A site built mostly from β-strands asks two things of a binder: to cover greasy side chains, and to find partners for the charges and backbone groups among them. The target here, a DUF3889 domain-containing protein from Peribacillus loiseleuriae, poses that problem to an antibody Fv. All structures and outcomes below are computed predictions, not measurements.

Target sequence: MLSGECFATKKTQEKYPNARIIDYLHIGRISGPQSSIEKFKLRLRDNRREFGVFINSEYNNETERVIKISYKETPN

Starting design: VH: QVQLQQSGPELVKPGVSVKISCKASGYSLGGREWYWVKQRPGQGLEWIGWISTFFGLTKYNEKFKGKATLTADTSSSTASMQLSSLTSEDSAVYFCARSRSSDMVYWGQGTSVTVSS VL: DIVLTQSPASLAVSLGQRATISCRASESLTILGFDQLNWYQQKPGQPPKLLIYRASRLQSGIPARFSGSGSRTDFTLTINPVEADDVATYYCQQTLSSRITFGSGTKLEIK

Folding the sequences together gives this model.
């Protein structure tokens, strides 16, 4: 749980190196039999704009290794 | 297990300032935010503000801007709240709390502040 | 700010009976199918204690006689059966906005 959150934050900072994270919400988790998806929303600010990013972090239930991270920007 | 230990009770005169501390100990908290909440005797819970050392951000309830000042020190795992220009309306119990998500909330024991002439 | 209206302000319930506490939000608390509403118990002289998070999830260490339900703007905390240890004030809290707000509280007594 917490390790997945930290990993998602790190990956977001890599994708948006000129932005600062200014807000954070752990939305919830969708649990599957072999993998689970943690859902987050970050609010980012760079020199020109503030925007939100929805993040899905899918991980293997047994190994806890991240399988996939997806990002979707939102104006809010 | 995470524990939040707050500084002891304060009995002060009107017009002075007081600083309340909140120290985290135990397992790594993982939290990024410190919350502060006011509760007057027999009253409900009122959010004062939060501070994030990870993001370097502080947010205040408008009612407490100018009244409360939040600081935090990651090296000592301690957050502090200064209340300025105290009046009888500031007499309350003050709580600190930490949460990164809604399922990980730890609360301090509370600090009683009494303002009397 | 998001306003949370709790009802009733107080209630008295016999031991072994069901207690139901309501919280209504001034706007939907749902994001991507998850409701950002928590329930707390507070006993005199103690800090609040988290019971339920995301409207319906039971916090670790909390007895299963506590449950949460509802979605969007209308939420319910249910205590069934009520035990003597449940005498306390209960608060709802929204976390959708970083500007945290609480309901006004509901005092539960045993009659």
């Amino acid at each position: 749980m917490l390790s997945g959150e930290c990993f998602a934050t790190k990956k977001t900072q890599e994708k948006y190196p000129n932005a600062r994270i200014i807000d954070y919400l752990h939305i919830g988790r969708i649990s599957g039999p072999q993998s689970s998806i943690e859902k987050f929303k970050l609010r980012l600010r760079d020199n020109r704009r503030e925007f939100g990013v929805f993040i899905n972090s899918e991980y293997n239930n047994e190994t806890e290794r991240v399988i996939k991270i997806s990002y979707k920007e939102t104006p809010n | 297990q995470v524990q939040l230990q707050q500084s002891g009770p304060e009995l002060v005169k009107p017009g002075v300032s007081v600083k309340i501390s909140c120290k985290a100990s135990g397992y790594s908290l993982g939290g990024r935010e410190w919350y502060w909440v006011k509760q007057r005797p027999g009253q409900g819970l009122e959010w004062i503000g939060w501070i994030s050392t990870f993001f370097g951000l502080t947010k205040y309830n408008e009612k407490f801007k100018g009244k409360a000042t939040l600081t935090a020190d990651t090296s000592s795992s301690t957050a502090s709240m200064q209340l300025s220009s105290l009046t009888s309306e500031d007499s309350a119990v003050y709580f600190c709390a930490r949460s990164r998500s809604s399922d990980m909330v730890y609360w301090g024991q509370g600090t009683s502040v009494t303002v009397s002439s | 700010d998001i306003v949370l209206t709790q009802s009733p302000a107080s209630l008295a319930v016999s031991l072994g009976q069901r207690a139901t506490i309501s919280c209504r939000a001034s706007e939907s608390l749902t994001i991507l199918g998850f409701d950002q509403l928590n329930w707390y118990q507070q006993k005199p002289g103690q800090p609040p204690k988290l019971l339920i998070y995301r409207a319906s999830r039971l916090q670790s260490g909390i007895p299963a006689r506590f449950s949460g339900s509802g979605s969007r703007t209308d939420f319910t905390l249910t205590i069934n059966p009520v035990e003597a240890d449940d005498v306390a004030t209960y608060y709802c809290q929204q976390t959708l906005s970083s500007r945290i707000t609480f309901g006004s509280g509901t005092k539960l007594e045993i009659k």

Numbering runs sequentially along each chain. Binder residues are marked VH or VL, and unmarked residues belong to the target.

The first step combines VL F34L and VL T95W. The phenylalanine lies against I27, G28 and R29, while the threonine grazes L25. Were the binder to take on both, the predicted result would be weaker binding, so neither is kept. The tryptophan rests on L25 and the leucine on I27 and I30, while VL L32 leaves I27. Losing the flat ring may be costly, but the added bulk could also be responsible.

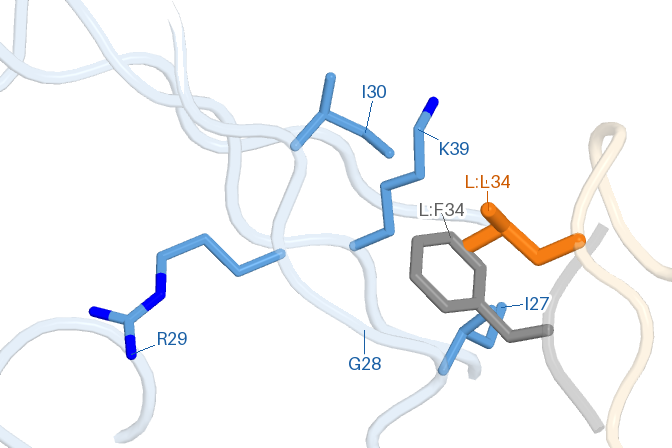
VL F34L beside I27, G28, R29 and I30, with the old side chain gray, the new one orange and target residues blue. In every panel, a dashed line is a polar contact in that particular model; the discussion ignores those that don't recur across predictions.

The next step, VL F34Y, adds a hydroxyl to that same ring over I27, G28 and R29. Owing to this mutation, the modelled complex weakens greatly, and the starting design stands. Tyrosine meets I27 and K39, the binder shifts, and VH F54 and VH F55 lose T9 and I21 respectively. Accommodating the hydroxyl in this setting seems to disturb distant contacts.

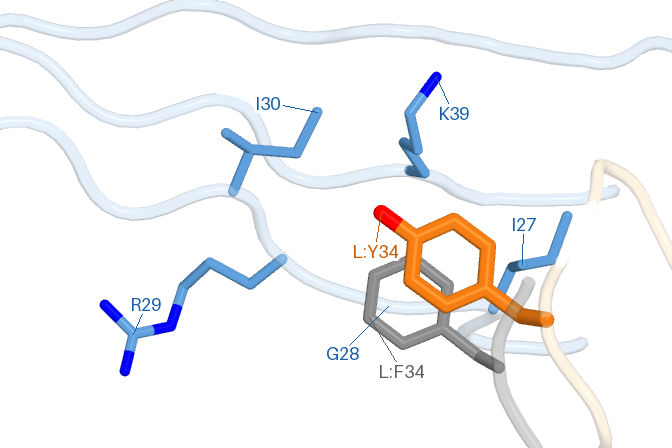
VL F34Y beside I27, G28, R29 and K39.

VH F54L, VH L57I and VL T95E follow together, replacing residues that contact T9, I22 and, faintly, L25. Predicted affinity comes out about level, and the mutations are set aside. Isoleucine keeps I22, while leucine only skims T9 and glutamate only skims L25. The ring at VH 54 may therefore be dispensable.

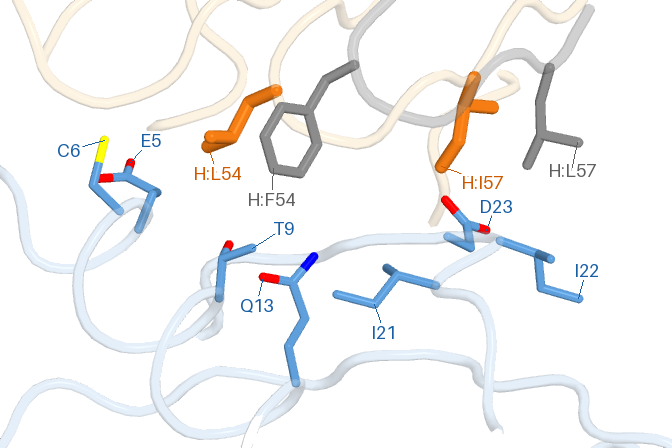
VH L57I and VH F54L near T9, I21 and I22.

Another step joins VH F54A, VH S101E and VL Q36I. Beforehand, the phenylalanine leans on T9, the serine brushes H26, and the glutamine hydrogen-bonds to the I27 backbone. For this trio, the model expects binding to rise, and all three are carried forward.

The alanine's backbone hydrogen-bonds to T9, the glutamate lies along H26 and G28, and the isoleucine hardly reaches I27. VH F55 gains E5 and VL R54 bonds to the R29 backbone, although some VL packing is lost. A closer fit of the VH loops may explain the gain, but no single mutation can be credited.

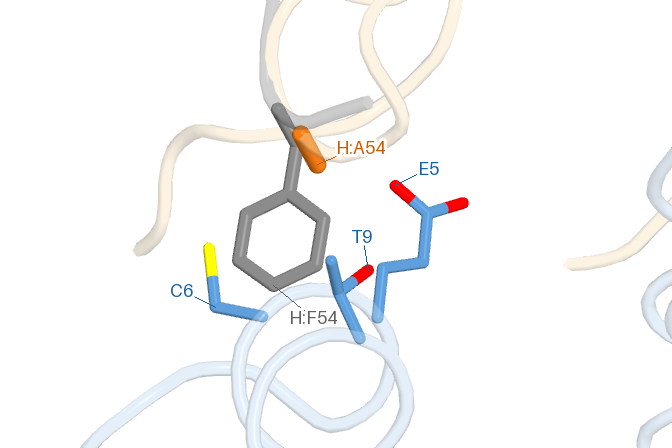
VH F54A near E5, C6 and T9, with the old binder laid onto the new pose.

VH A54L then enlarges the alanine whose backbone bonds to T9. Were the binder to adopt it, predicted binding would hardly change from the best design so far, so alanine stays. Leucine touches E5, C6 and T9, which suggests that extra side-chain contact here roughly makes up for the backbone bond it replaces.

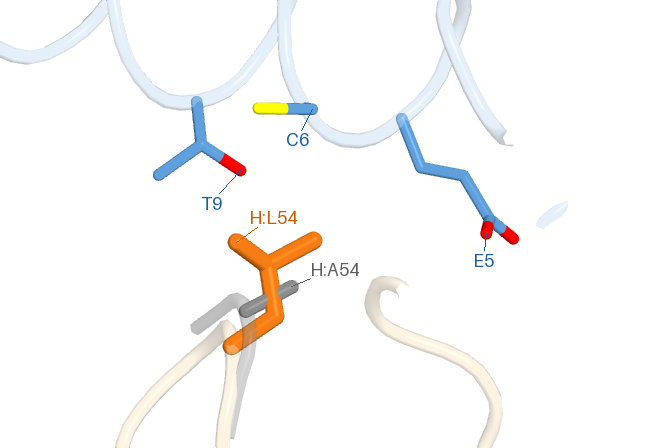
VH A54L near E5, C6 and T9.

VL I31V and VL S98V come next. The isoleucine sits among L25, I27 and F54 of the target, and the serine hydrogen-bonds to D23. Owing to the pair, the predicted complex weakens sharply, and both are dropped. The model cannot place the binder reliably, so the new contacts are unknown. A shorter reach into the hydrophobic patch, loss of the serine hydroxyl, or both could be to blame.

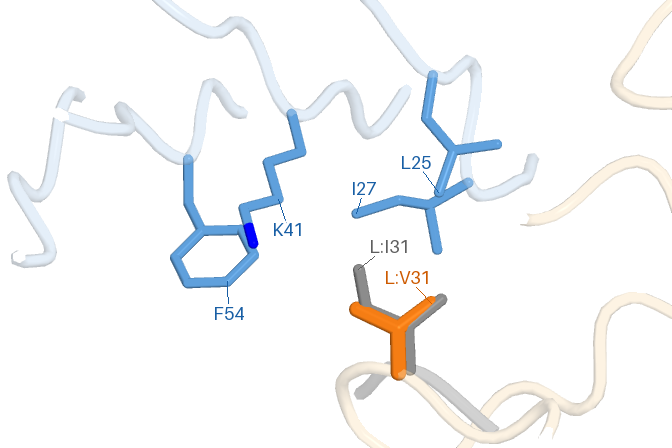
VL I31V with target residues L25, I27, K41 and F54.

VH S102T adds a methyl group to a serine that hydrogen-bonds to the H26 backbone. Predicted affinity goes down, and serine is retained. Threonine rests against I27 without making that bond, and VH R32 comes near the like-charged R29. A new salt bridge from VH E101 to R29 apparently cannot compensate.

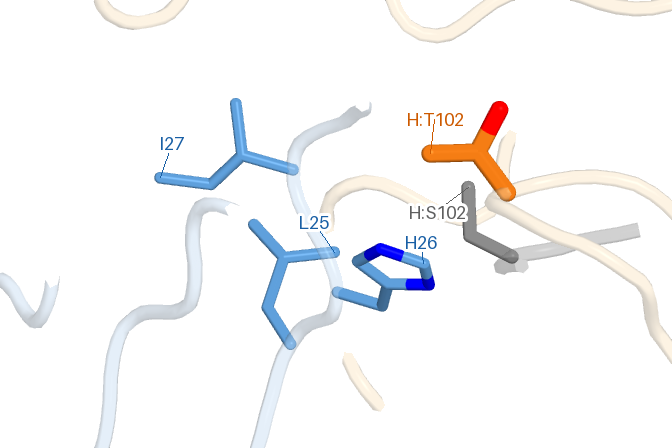
VH S102T beside L25, H26 and I27.

The following step pairs VL F34Y with VL S98R. At this point the phenylalanine covers I27, G28, I30 and K39, and the serine still bonds to D23. For this pair, the model expects binding to rise, making it the best design so far.

Tyrosine keeps I27, I30 and K39. Arginine stretches along Y24 and L25 and bonds to the Y24 backbone, while VH W50 and VH S52 close on Y24 and VH K59 forms a salt bridge with D23. Since tyrosine alone fared badly earlier, arginine is a plausible source of the gain, but the surrounding design has also changed.

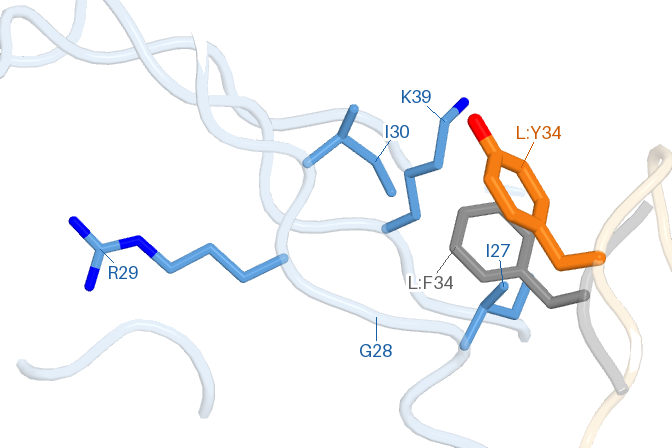
VL F34Y beside I27, I30 and K39.

VH G31V, VL L32P and VL Y34F are tried together. The glycine lightly touches S3 and E5, the leucine contacts target F54, and the tyrosine covers I27, I30 and K39. Were the binder to accept all three, a loss of binding would be expected, so none is kept. Valine only grazes E5 and phenylalanine regains G28, but proline makes no lasting contact and VL I31 loses L25 and target F54. Proline may distort the loop, though its effect is not isolated.

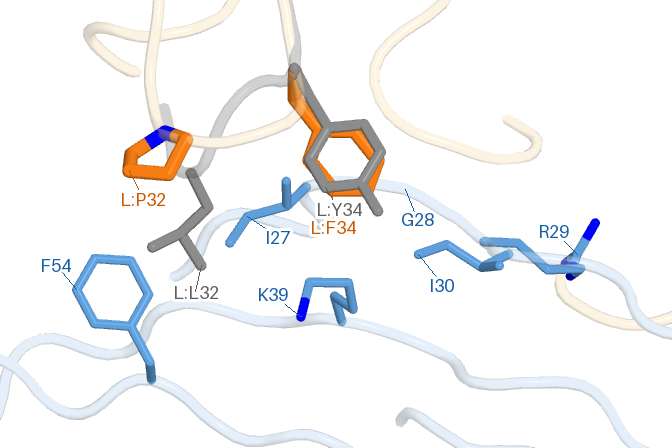
VL Y34F and VL L32P with target residues I27, I30, K39 and F54.

VL L32E puts a charge in place of that leucine against target F54. Owing to this mutation alone, the modelled complex strengthens, and it is carried forward. Glutamate preserves the contact and adds salt bridges to K39 and K72. It probably suits this border of the hydrophobic patch because its methylene groups can lie on the ring while its carboxylate reaches the lysines.

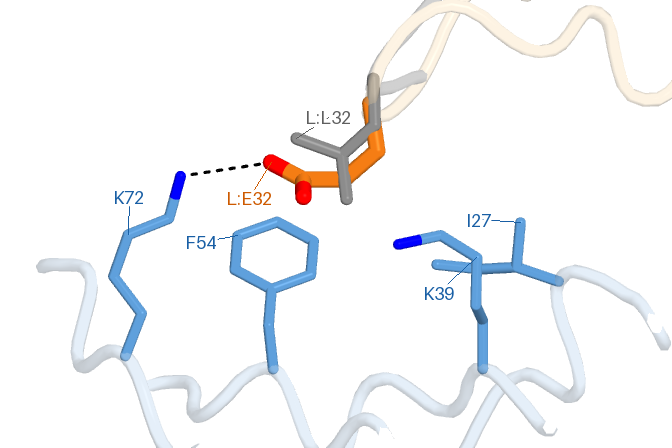
VL L32E with target residues I27, K39, F54 and K72.

VH S102G removes the side chain that bonds to the H26 backbone. The computed affinity drops, and serine again stays. Glycine scarcely meets H26, and VH R32 loses its hold on E5 and H26, although VH E101 pairs with R29. As with threonine, the missing hydrogen bond is a likely cost.

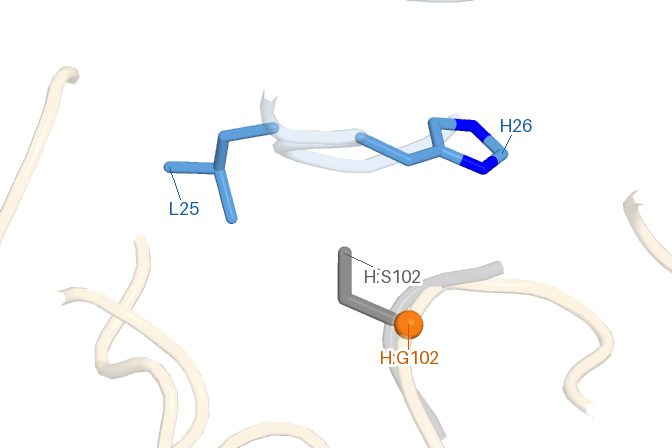
VH S102G beside L25 and H26.

VH S99E alters a serine that has no persistent contact with the target. For this mutation, the model expects binding to fall steeply, and it is discarded. Glutamate finds no target partner either, yet VH R32 loses H26, VH F55 loses F40, VH L57 loses Y24, and VH E101 nears the like-charged E38. The effect appears indirect, perhaps through a change in loop shape.

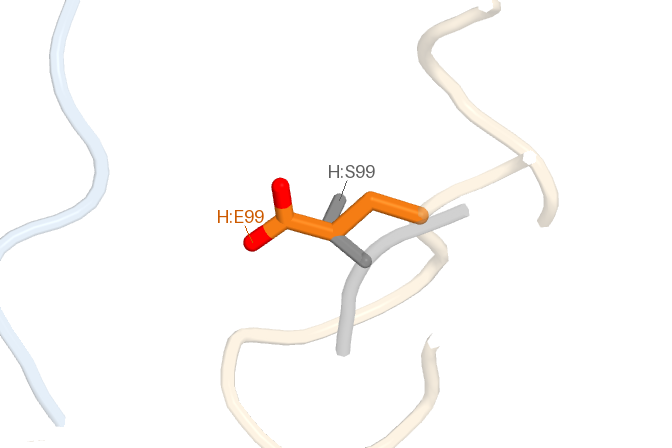
VH S99E, with no target residue close enough to be drawn.

VL R54K exchanges one positive side chain for another where arginine bonds to the R29 backbone. Were the binder to make this swap, predicted binding would decline, so arginine remains. Lysine bonds to the I27 backbone instead, VL E32 loses its bridge to K72, and VH contacts with F40 and Y24 diminish. Arginine's reach and geometry seem to matter beyond its charge.

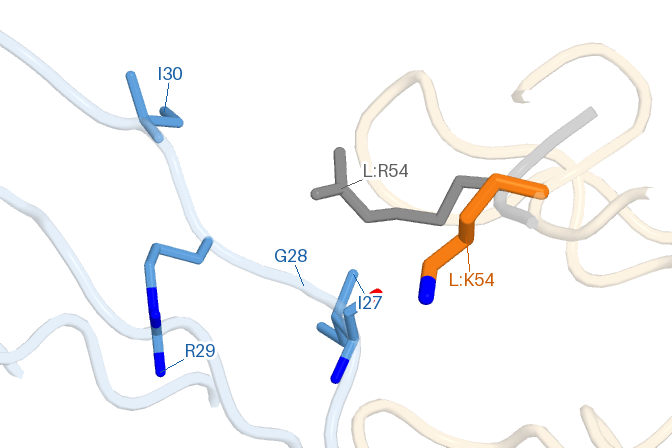
VL R54K beside I27, G28, R29 and I30.

VH S52M lengthens a residue that sits against Y24. With this mutation, the modelled complex holds much as before, and the best design so far is unchanged. Methionine touches both E5 and Y24, but VH W50 loses its packing there and VH E33 its hydrogen bond to Y24. The gains and losses may simply cancel.

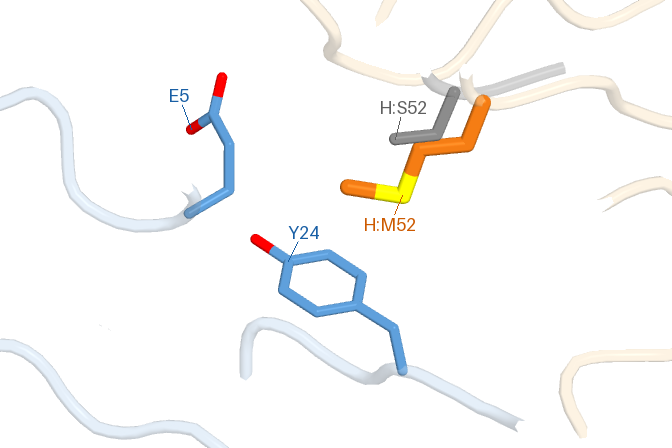
VH S52M near E5 and Y24.

VH W50K and VH S102Q replace the tryptophan against Y24 and the serine bonded to the H26 backbone. Predicted affinity is lower, and neither is adopted. Lysine forms a salt bridge with D23 and bonds to the Y24 backbone, while glutamine touches L25 and makes a backbone-to-backbone bond with H26. However, VH R32 loses E5 and H26, and VL R98 approaches the like-charged R43. These costs may outweigh the new bonds, though the two mutations cannot be separated.

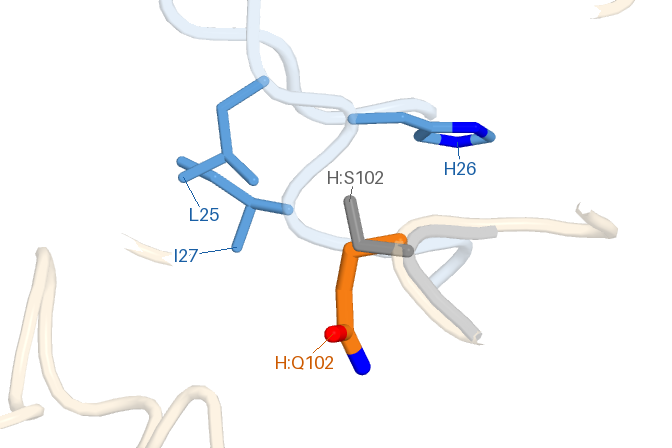
VH S102Q beside L25, H26 and I27.

The best design overall is the one reached with VL L32E, which also carries VH F54A, VH S101E, VL F34Y, VL Q36I and VL S98R. It is predicted to bind far better than the starting design, and its interface is modelled with confidence.

Final design: VH: QVQLQQSGPELVKPGVSVKISCKASGYSLGGREWYWVKQRPGQGLEWIGWISTAFGLTKYNEKFKGKATLTADTSSSTASMQLSSLTSEDSAVYFCARSRESDMVYWGQGTSVTVSS VL: DIVLTQSPASLAVSLGQRATISCRASESLTIEGYDILNWYQQKPGQPPKLLIYRASRLQSGIPARFSGSGSRTDFTLTINPVEADDVATYYCQQTLSRRITFGSGTKLEIK

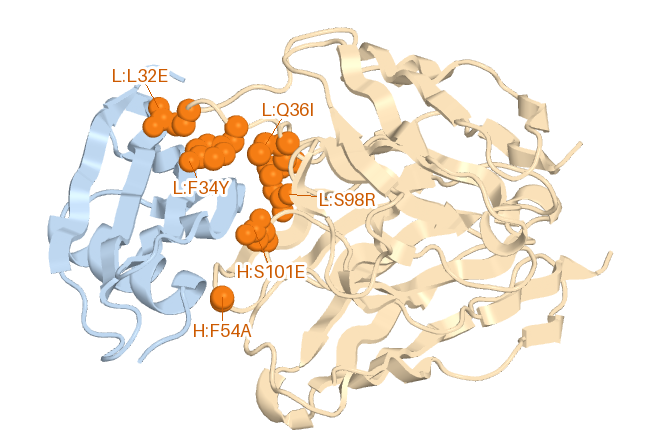
The whole final complex, with the target pale blue, the binder pale orange and side chains that differ from the start as orange spheres.

The predictions favor a binder that covers the hydrophobic surface of L25, I27, I30 and target F54, using isoleucine at VL 31 and an aromatic ring at VL 34, where tyrosine's success depends on context. At the edge of that surface they favor glutamate at VL 32, facing K39 and K72, the only gain traced to a single mutation. Around Y24, the preferred arrangement combines the rings of VH W50 and VH F55 with VH L57 and the long arginine at VL 98, while VH K59 pairs with D23.

The target's backbone is best served, in these models, by serine at VH 102 for H26 and arginine at VL 54 for R29, with VH E101 alongside and VH R32 linking E5 to H26. VH 52 and VH 54 tolerate changes of size. The predictions argue against glutamate at VH 99 and against even conservative swaps at VH 102 or VL 54. Less certainly, since these mutations came with others, they also disfavor shortening VL 31 or placing proline at VL 32.